# Refining a nanobody against a putative HicB family nuclease

The target was a putative RNase H-like HicB family nuclease from Dielma fastidiosa. Its binding site spanned several strands, a neighbouring helical surface and the loops around them.

Target sequence: MLGKFYYPAVFTIADDGITVTYPDFDFIVTQGMNLQEAFEKAEEALGIGIADYLERGIMPPAASDILKYKTSENTYTALISIDMDEWTKTYSTKSIRKNVTLPAWLNQLAEKENINFSSLLQEALLQKMGLSKRHQ

Starting nanobody (VHH): QVQLQESGGGLVQAGGSLRLSCAASGFKFKVFVMGWYRQAPGKEREFVAAIAPNGVTVYADSVKGRFTISRDNAKNTVYLQMNSLKPEDTAVYYCAAADGVILLGNAYWGQGTQVTVSS

Computed backbone of the complex, before any changes:
Amino acid sequence: MLGKFYYPAVFTIADDGITVTYPDFDFIVTQGMNLQEAFEKAEEALGIGIADYLERGIMPPAASDILKYKTSENTYTALISIDMDEWTKTYSTKSIRKNVTLPAWLNQLAEKENINFSSLLQEALLQKMGLSKRHQ
Amino acid sequence: QVQLQESGGGLVQAGGSLRLSCAASGFKFKVFVMGWYRQAPGKEREFVAAIAPNGVTVYADSVKGRFTISRDNAKNTVYLQMNSLKPEDTAVYYCAAADGVILLGNAYWGQGTQVTVSS
């Protein structure tokens, strides 16, 4: 049981999109082209951020009081809720560990280039299967 | 092939400035979140700054007011202007890219550039 989480999100409206940030997660920034997409991205980003904490065995920070955040002309705040039990069933970013073997020369080159093995493998599998990433 | 190449690192005295650059290729740069992380010896890689496609920025508290992240979508390049440098800013600085949140397991990473701040 992972439970439900609620965090204030700050939406910053600009001519070319709506950016979402979280006061409680200084590493989260994402963007939608319109309000609906921005809310969808906010939920996805929150799920990813919380999952990262939980996978490391660390509790996420306590949520800030939304009433403490002043809005400006182009910003507003909203509580974003997420049910992590449902999120992990449907939209989980949890990686399943796979052991693979590569020629030593290829592995050394890839590590030197800081290749993201998991992302590259996922992209290759999706392409082979004729699928796109989950968000389109 | 995704590639991120950092440059601009070096040795600088405390109070000085450096500007890091990260040239990117192999992905649609203008729709990616770009950012900088850093790693000091014996410590975990830590967040420094990130910038959304539309230019909205976020910063770690330890660098707010001193560091500025920016991007040039025409040149597929992200920059980190570091002012008022302190010895505790000494680290390898990594450029990172993701189509969402930048986290270690789901981002593209550069090889890093060393920044050393002496007293």
């Amino acid at each position: 049981m992972l439970g439900k989480f609620y965090y204030p999100a700050v939406f910053t409206i600009a001519d070319d999109g709506i950016t979402v940030t979280y006061p409680d997660f200084d590493f989260i920034v994402t963007q939608g082209m319109n309000l609906q997409e921005a809310f969808e991205k906010a939920e996805e980003a929150l799920g990813i951020g919380i999952a990262d904490y939980l996978e490391r065995g660390i509790m996420p920070p306590a949520a800030s009081d939304i009433l403490k955040y002043k809005t400006s002309e182009n910003t507003y705040t909203a509580l974003i809720s997420i049910d992590m039990d449902e999120w992990t069933k449907t939209y989980s970013t949890k990686s399943i560990r796979k052991n693979v073997t590569l020629p030593a020369w290829l592995n050394q080159l890839a590590e030197k280039e800081n290749i993201n093995f998991s992302s590259l493998l996922q992209e290759a599998l999706l392409q082979k299967m004729g699928l796109s990433k989950r968000h389109q | 092939q995704v590639q991120l190449q950092e440059s601009g690192g070096g040795l600088v005295q405390a109070g000085g400035s450096l500007r890091l650059s990260c040239a990117a290729s192999g992905f649609k740069f203008k729709v990616f979140v770009m950012g900088w992380y850093r790693q000091a010896p014996g410590k975990e890689r830590e967040f420094v700054a990130a910038i959304a496609p539309n230019g909205v920025t976020v910063y770690a508290d330890s660098v707010k007011g001193r560091f500025t992240i920016s991007r040039d979508n025409a040149k597929n390049t992200v920059y980190l202007q570091m002012n008022s440098l302190k010895p505790e800013d000494t680290a390898v600085y990594y450029c990172a890219a993701a189509d969402g949140v930048i986290l270690l397991g789901n981002a593209y990473w550069g090889q890093g550039t060393q920044v050393t701040v002496s007293s």

Residues are numbered sequentially along each chain, without an antibody numbering scheme. At the start, the binder's second complementarity-determining region (CDR2) lay against the target's strands, CDR3 reached the helix bearing target Ile48, and framework Phe47 rested on target Asp26 and Phe27.

Every complex was modelled, and every outcome was predicted from those models rather than measured. Each mutant was made from the current lead, the best design so far, and compared with it.

## Mutant 1: D99Y

D99Y replaced a CDR3 aspartate that grazed target Lys41. Predicted binding was reduced, and the mutant could not be placed reliably on the target. Exchanging a negative charge near a lysine for a bulky ring may have been unfavourable.

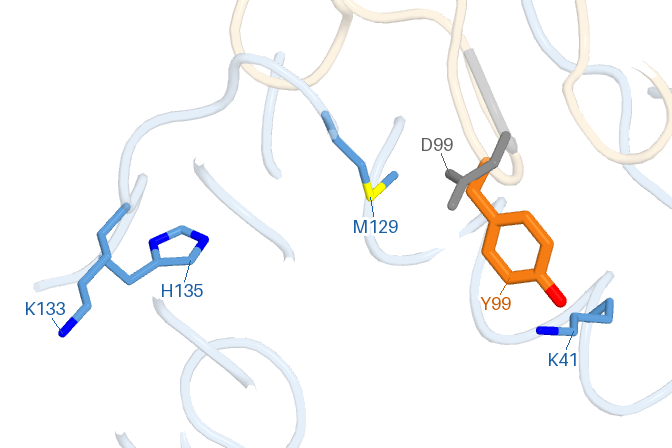
D99Y with target Lys41, Met129, Lys133 and His135, showing the old side chain in gray, the new one in orange and target residues in blue. Only one of the repeated predictions is pictured each time, with dashes for its possible hydrogen bonds; the description keeps to bonds found in a majority of the models.

## Mutant 2: G105A + N106F

G105A + N106F altered two CDR3 residues, Gly105 lightly touching target Ser118 and Asn106 lightly touching target Ile48. The pair scored below the current lead. With no dependable binding geometry, the loss could not be traced to either mutation.

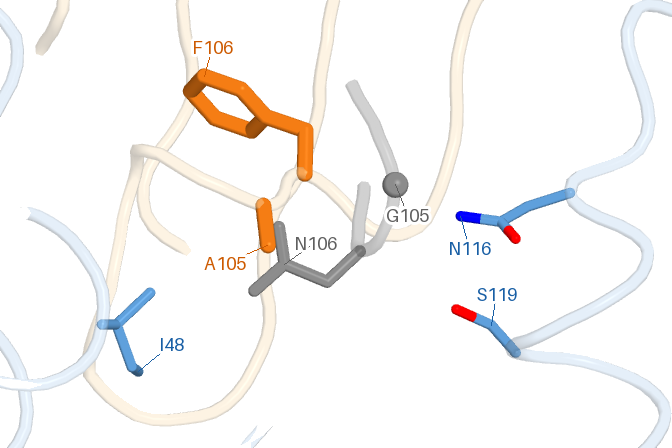
G105A + N106F with target Ile48, Asn116 and Ser119.

## Mutant 3: F32Y + L104P

F32Y + L104P changed Phe32 in CDR1 and Leu104 in CDR3, neither of which touched the target consistently. The modelled interface improved, and this mutant became the current lead. The new residues made no lasting contact either, so contacts did not explain the gain. Proline may have restrained CDR3, but its effect was not separated from that of tyrosine.

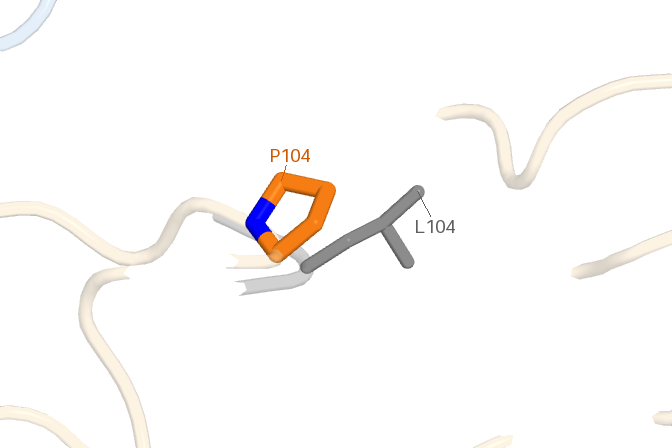
L104P, with no target residue near enough to draw.

## Mutant 4: A52L + V58I + G100P + L103G

A52L + V58I + G100P + L103G spanned CDR2 and CDR3. Ala52 had grazed target Thr19, Val29 and Gln31, and Gly100 had brushed target Val29 and Thr30. Val58 had rested against target Thr21 and Val29, and Leu103 against target Phe27, Ile48 and Asp52.

Predicted binding was greatly reduced, and the binder's placement became uncertain. Crowding at the strands, a constrained backbone at position 100 and removal of the hydrophobic side chain at 103 were all possible causes.

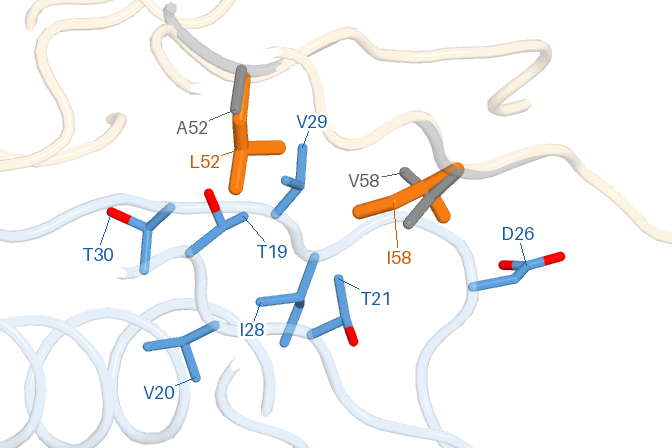
V58I and A52L with target residues including Thr19, Thr21 and Val29.

## Mutant 5: D99Y

D99Y was tested again in the new lead, where Asp99 formed a backbone hydrogen bond with target Lys41. The modelled interface deteriorated. Tyr99 only brushed that lysine, and binder Asn54 lost its backbone hydrogen bond with target Gln31. Taken with mutant 1, this suggested that a small acidic residue suited the position better than an aromatic one.

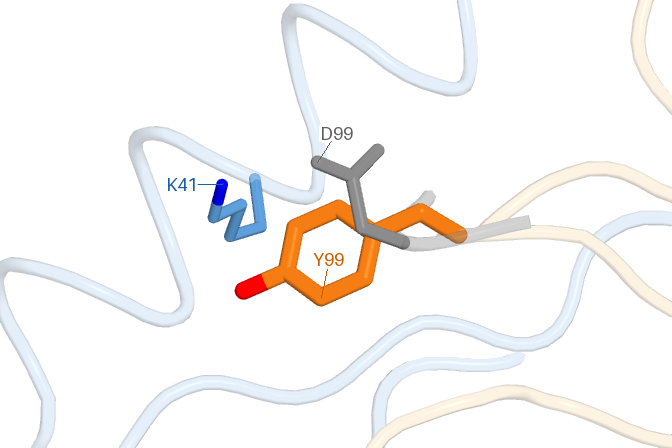
D99Y with target Lys41.

## Mutant 6: V33I + G105L

V33I + G105L enlarged CDR1 Val33, which lay against target Val29, and CDR3 Gly105, which had no regular partner. Predicted binding was essentially unchanged, and the current lead was kept.

Ile33 extended its contact to target Thr30, and Leu105 grazed target Glu55. Packing was lost between binder Asn54 and target Gln31 and between binder Val101 and target Phe27, so gains and losses may have cancelled.

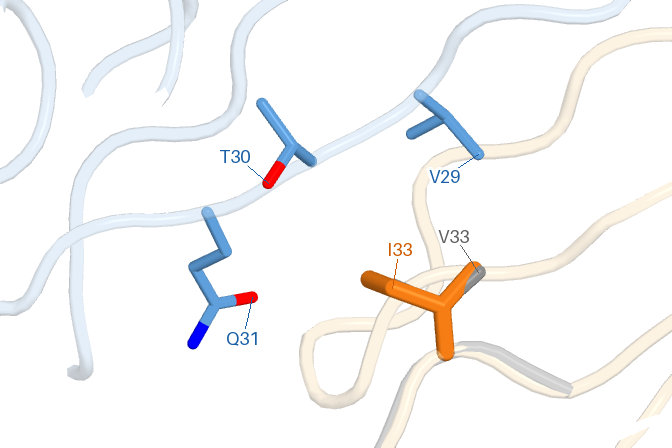
V33I with target Val29, Thr30 and Gln31.

## Mutant 7: N54S

N54S shortened a CDR2 residue that hydrogen-bonded to target Thr19 and met target Gln31 through packing and a backbone hydrogen bond. The mutant scored above the current lead and replaced it.

Ser54 gave up the packing but kept those bonds and added a side-chain hydrogen bond to Gln31. Its compact hydroxyl, able to donate and accept, probably fitted these polar strand residues better than the longer amide.

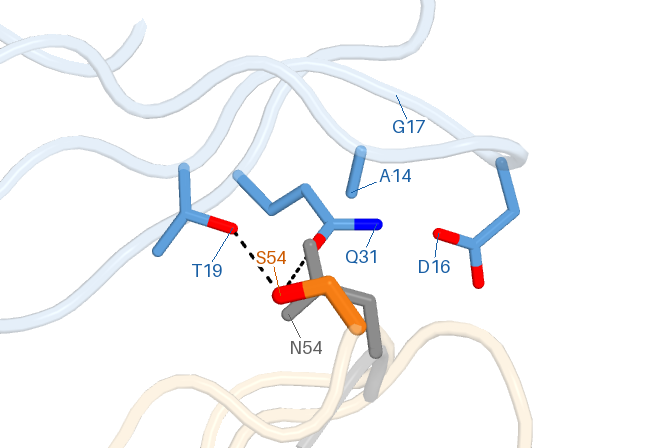
N54S with target residues including Asp16, Thr19 and Gln31.

## Mutant 8: A52L

A52L, now alone, enlarged the CDR2 alanine that lightly touched target Thr19, Val29 and Gln31. The modelled interface deteriorated sharply, leaving no trustworthy binding arrangement. The space against the strands was probably too shallow for leucine, which may also have contributed to the result of mutant 4.

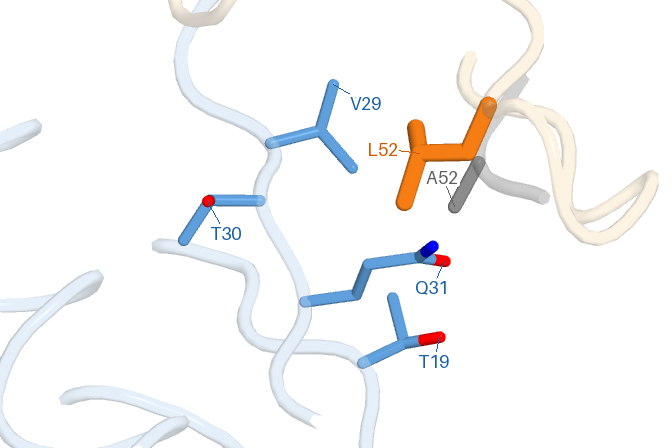
A52L with target Thr19, Val29, Thr30 and Gln31.

## Mutant 9: V31S

V31S replaced a CDR1 valine that had no persistent target contact. The mutant scored about level with the current lead and was not retained. Ser31 also found no partner, consistent with a tolerant position outside the main interface.

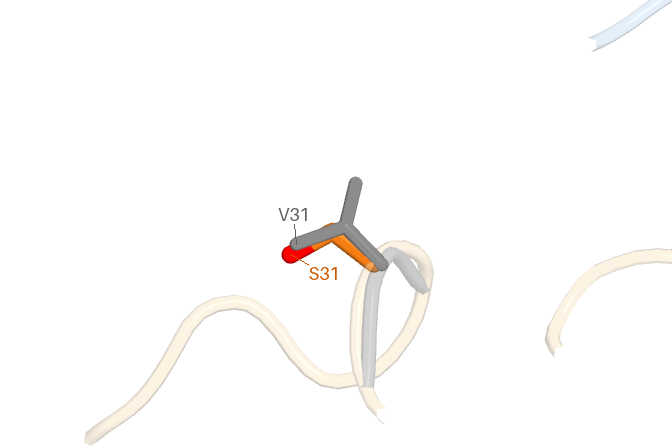
V31S, with no target residue near enough to draw.

## Mutant 10: G100T

G100T added a side chain where CDR3 Gly100 had only skimmed target Val29 and Thr30. Predicted binding was improved, and the mutation was carried forward.

Thr100 formed a backbone hydrogen bond with target Thr30, hydrogen-bonded to target Glu44, and packed against Glu44 and Ala45 on the helix. Its hydroxyl and methyl groups apparently filled a partly polar gap between strand and helix, outweighing the lost contact of binder Val101 with target Phe27.

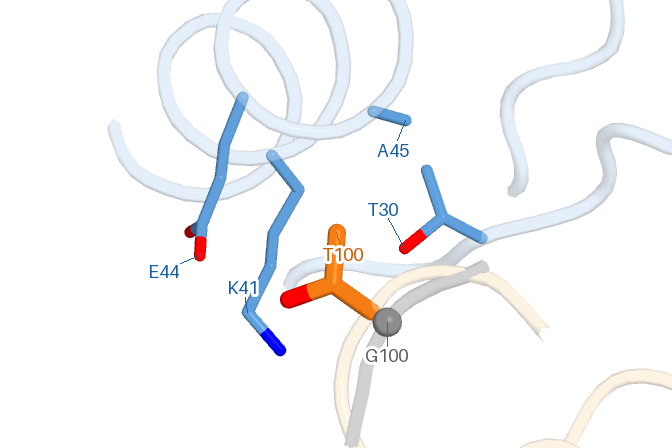
G100T with target Thr30, Lys41, Glu44 and Ala45.

## Mutant 11: T100H + V101I

T100H + V101I replaced the threonine linking target Thr30, Glu44 and Ala45, together with Val101, which sat against target Ile28, Ala45 and Ile48. This mutant scored far below the current lead.

Ile101 kept the valine's partners, whereas His100 leaned on target Lys41 and Glu44 without the threonine's hydrogen bonds. Binder Asn106 also lost its packing against target Ile48. Histidine was the likelier cause, although neither mutation was tested alone.

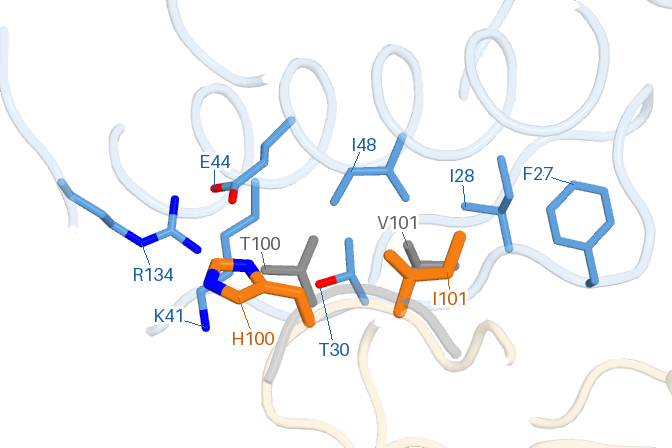
T100H + V101I with target residues including Ile28, Thr30, Lys41, Glu44 and Ile48.

## Mutant 12: Y59R

Y59R put a positive charge where CDR2 Tyr59 grazed target Asp26. Predicted binding stayed about the same, so the current lead stood. Binder Val58 gained contact with target Phe27, but Arg59 formed no salt bridge and perhaps lay too far out to exploit the aspartate's charge.

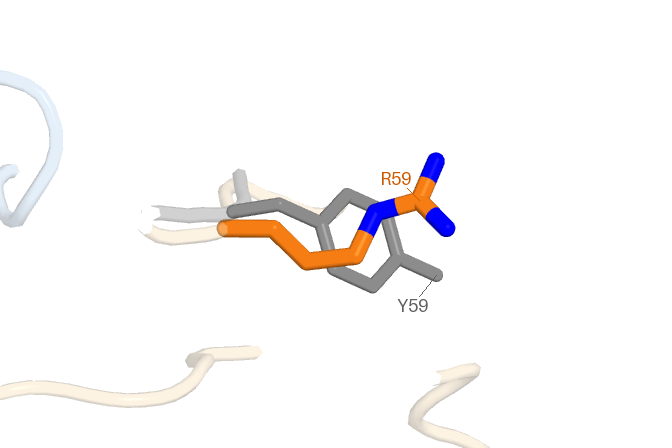
Y59R, with no target residue near enough to draw.

## Mutant 13: V31A + P53A + L103V + A107S

V31A + P53A + L103V + A107S involved all three CDRs. Pro53 had packed against target Gln31, and Leu103 against target Phe27, Ile48 and Asp52, while Val31 and Ala107 had no consistent partners. The modelled interface improved, and all four mutations entered the current lead.

Ala53 made a backbone hydrogen bond with target Gln31, which Ala31 also brushed. Val103 kept the leucine's partners, and Ser107 remained unengaged. Binder Lys30 gained a salt bridge with target Asp16 and a backbone hydrogen bond with Gln31, while binder Ser54 lost its bonds to that glutamine. Binder Val56 also settled against target Thr12. Replacing proline restored a backbone NH and may have allowed this rearrangement, but no mutant isolated it.

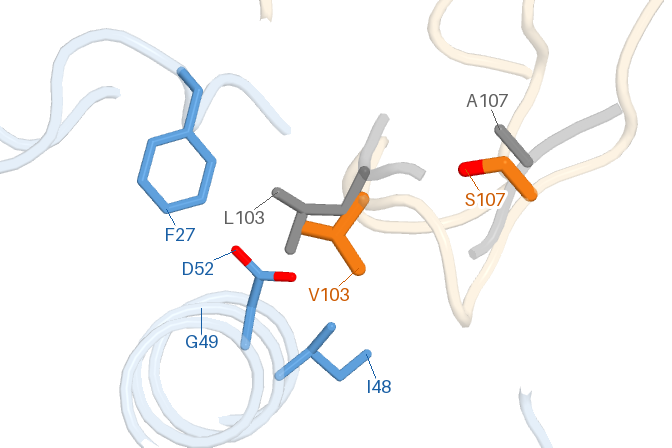
L103V and A107S with target Phe27, Ile48, Gly49 and Asp52.

## Mutant 14: I51W

I51W replaced a CDR2 isoleucine in marginal contact with target Val29. Predicted binding was strongly reduced, and Trp51 made no stable target contact.

Binder Lys30 lost its salt bridge with target Asp16, and binder Val58 left target Phe27. A new salt bridge from binder Glu44 to target Arg56 and a hydrogen bond from binder Thr100 to target Lys41 did not compensate. Position 51 usually faces into the nanobody fold, so the large ring may have distorted CDR2.

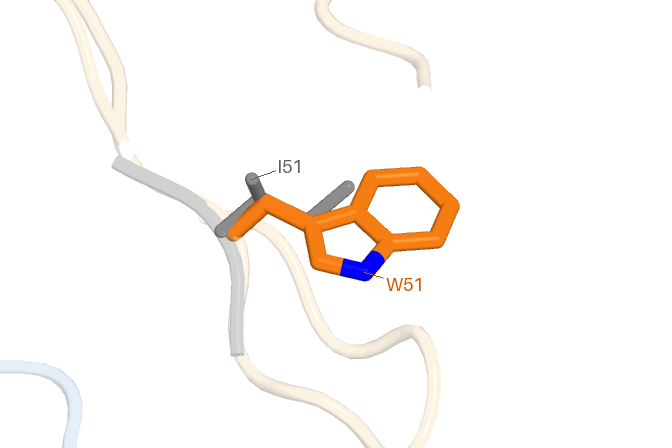
I51W, with no target residue near enough to draw.

## Mutant 15: I51Y

I51Y exchanged the same isoleucine, beside target Val29, for tyrosine. The modelled interface deteriorated severely. Tyr51 did not engage the target, and the contacts of binder Lys30, Val58 and Thr100 changed as they had with tryptophan. A close approach of like charges, binder Asp61 and target Asp26, was relieved, but disturbed support for CDR2 probably mattered more.

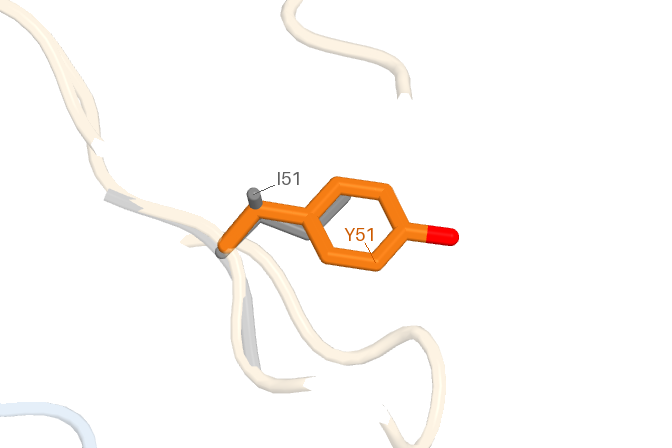
I51Y, with no target residue near enough to draw.

## Mutant 16: S54R + V101Q + G105N + N106S

S54R + V101Q + G105N + N106S altered CDR2 and CDR3. Ser54 had hydrogen-bonded to target Thr19, and Val101 had packed against target Ile28, Ala45 and Ile48. Gly105 had skimmed target Lys94 and Ser95, while Asn106 had rested on Ile48. The combination scored below the current lead.

Arg54 formed a salt bridge with target Asp16, Gln101 kept its packing and bonded to the backbone of target Phe27 and Val29, and Asn105 bonded to target Glu55. However, the Thr19 bond vanished, binder Lys30 lost its salt bridge, binder Val103 left Phe27, and Ser106 only grazed Ile48. The new polar contacts may not have repaid these losses and the cost of shedding water.

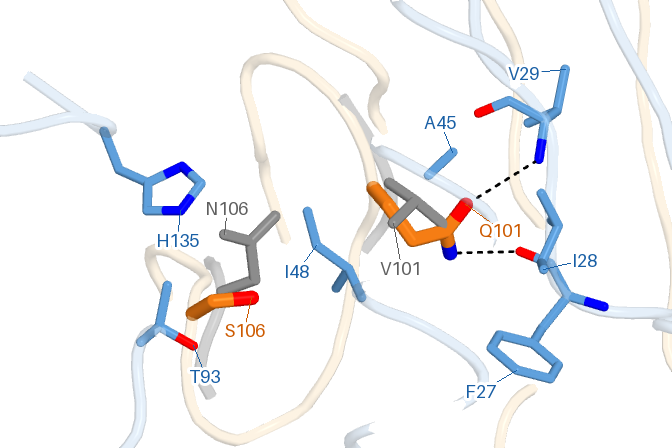
V101Q and N106S with target residues including Phe27, Ile28, Val29, Ala45 and Ile48.

## Mutant 17: I51L + V58W

I51L + V58W changed Ile51, which brushed target Val29, and Val58, which lay against target Phe27 and Val29. Predicted binding was markedly reduced.

The binder shifted, leaving Trp58 against target Thr21 and Val29 and Leu51 without a regular partner. Binder Gly105 gained a backbone hydrogen bond with target Asp52, but binder Lys30 lost target Asp16 and Gln31, and binder Val33 lost Val29. Either tryptophan's bulk or altered support at position 51 could have caused the shift.

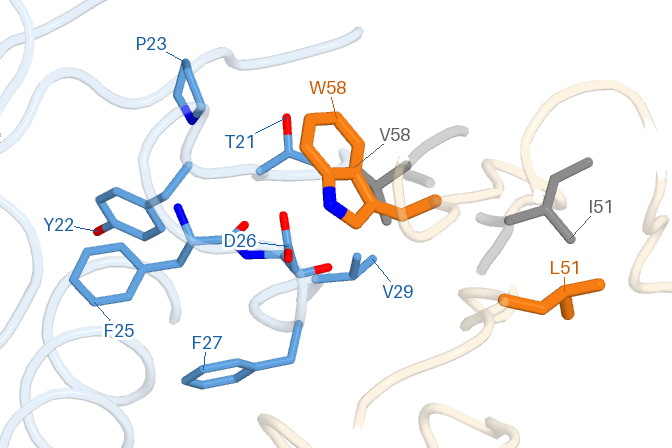
I51L + V58W with target residues including Thr21, Asp26, Phe27 and Val29.

## The final design and what the target favoured

Mutant 13 was the best design overall and scored far above the starting nanobody. It carried V31A + F32Y + P53A + N54S + G100T + L103V + L104P + A107S.

Final sequence: QVQLQESGGGLVQAGGSLRLSCAASGFKFKAYVMGWYRQAPGKEREFVAAIAASGVTVYADSVKGRFTISRDNAKNTVYLQMNSLKPEDTAVYYCAAADTVIVPGNSYWGQGTQVTVSS

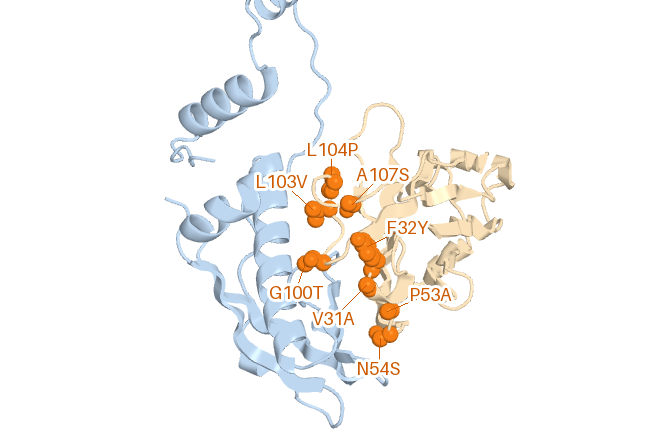
The final complex, with the target in pale blue, the binder in pale orange and side chains that differ from the start as orange spheres.

The predictions favoured compact hydrophobic side chains across the centre of the site. Binder Val33, Val58, Val101 and Val103 together covered target Phe27, Ile28, Val29, Ala45 and Ile48, flanked by framework Phe47. Threonine at binder position 100 joined strand to helix, and neighbouring Asp99 held target Lys41.

Along the polar strands, the models preferred small CDR2 residues: Ala52 and Val56 for packing against target Thr19, Ser54 for hydrogen bonding to it, and Ala53 for a backbone bond with target Gln31. Binder Lys30 supplied a positive charge for target Asp16, a pairing lost in every later mutant.

The predictions argued against leucine at binder position 52 and aromatic rings at 51 or 99. Less certainly, since they appeared only in combinations, they disfavoured tryptophan at 58 and histidine at 100. Overall, close fit by small side chains served predicted binding better than added bulk or simply more polar contacts.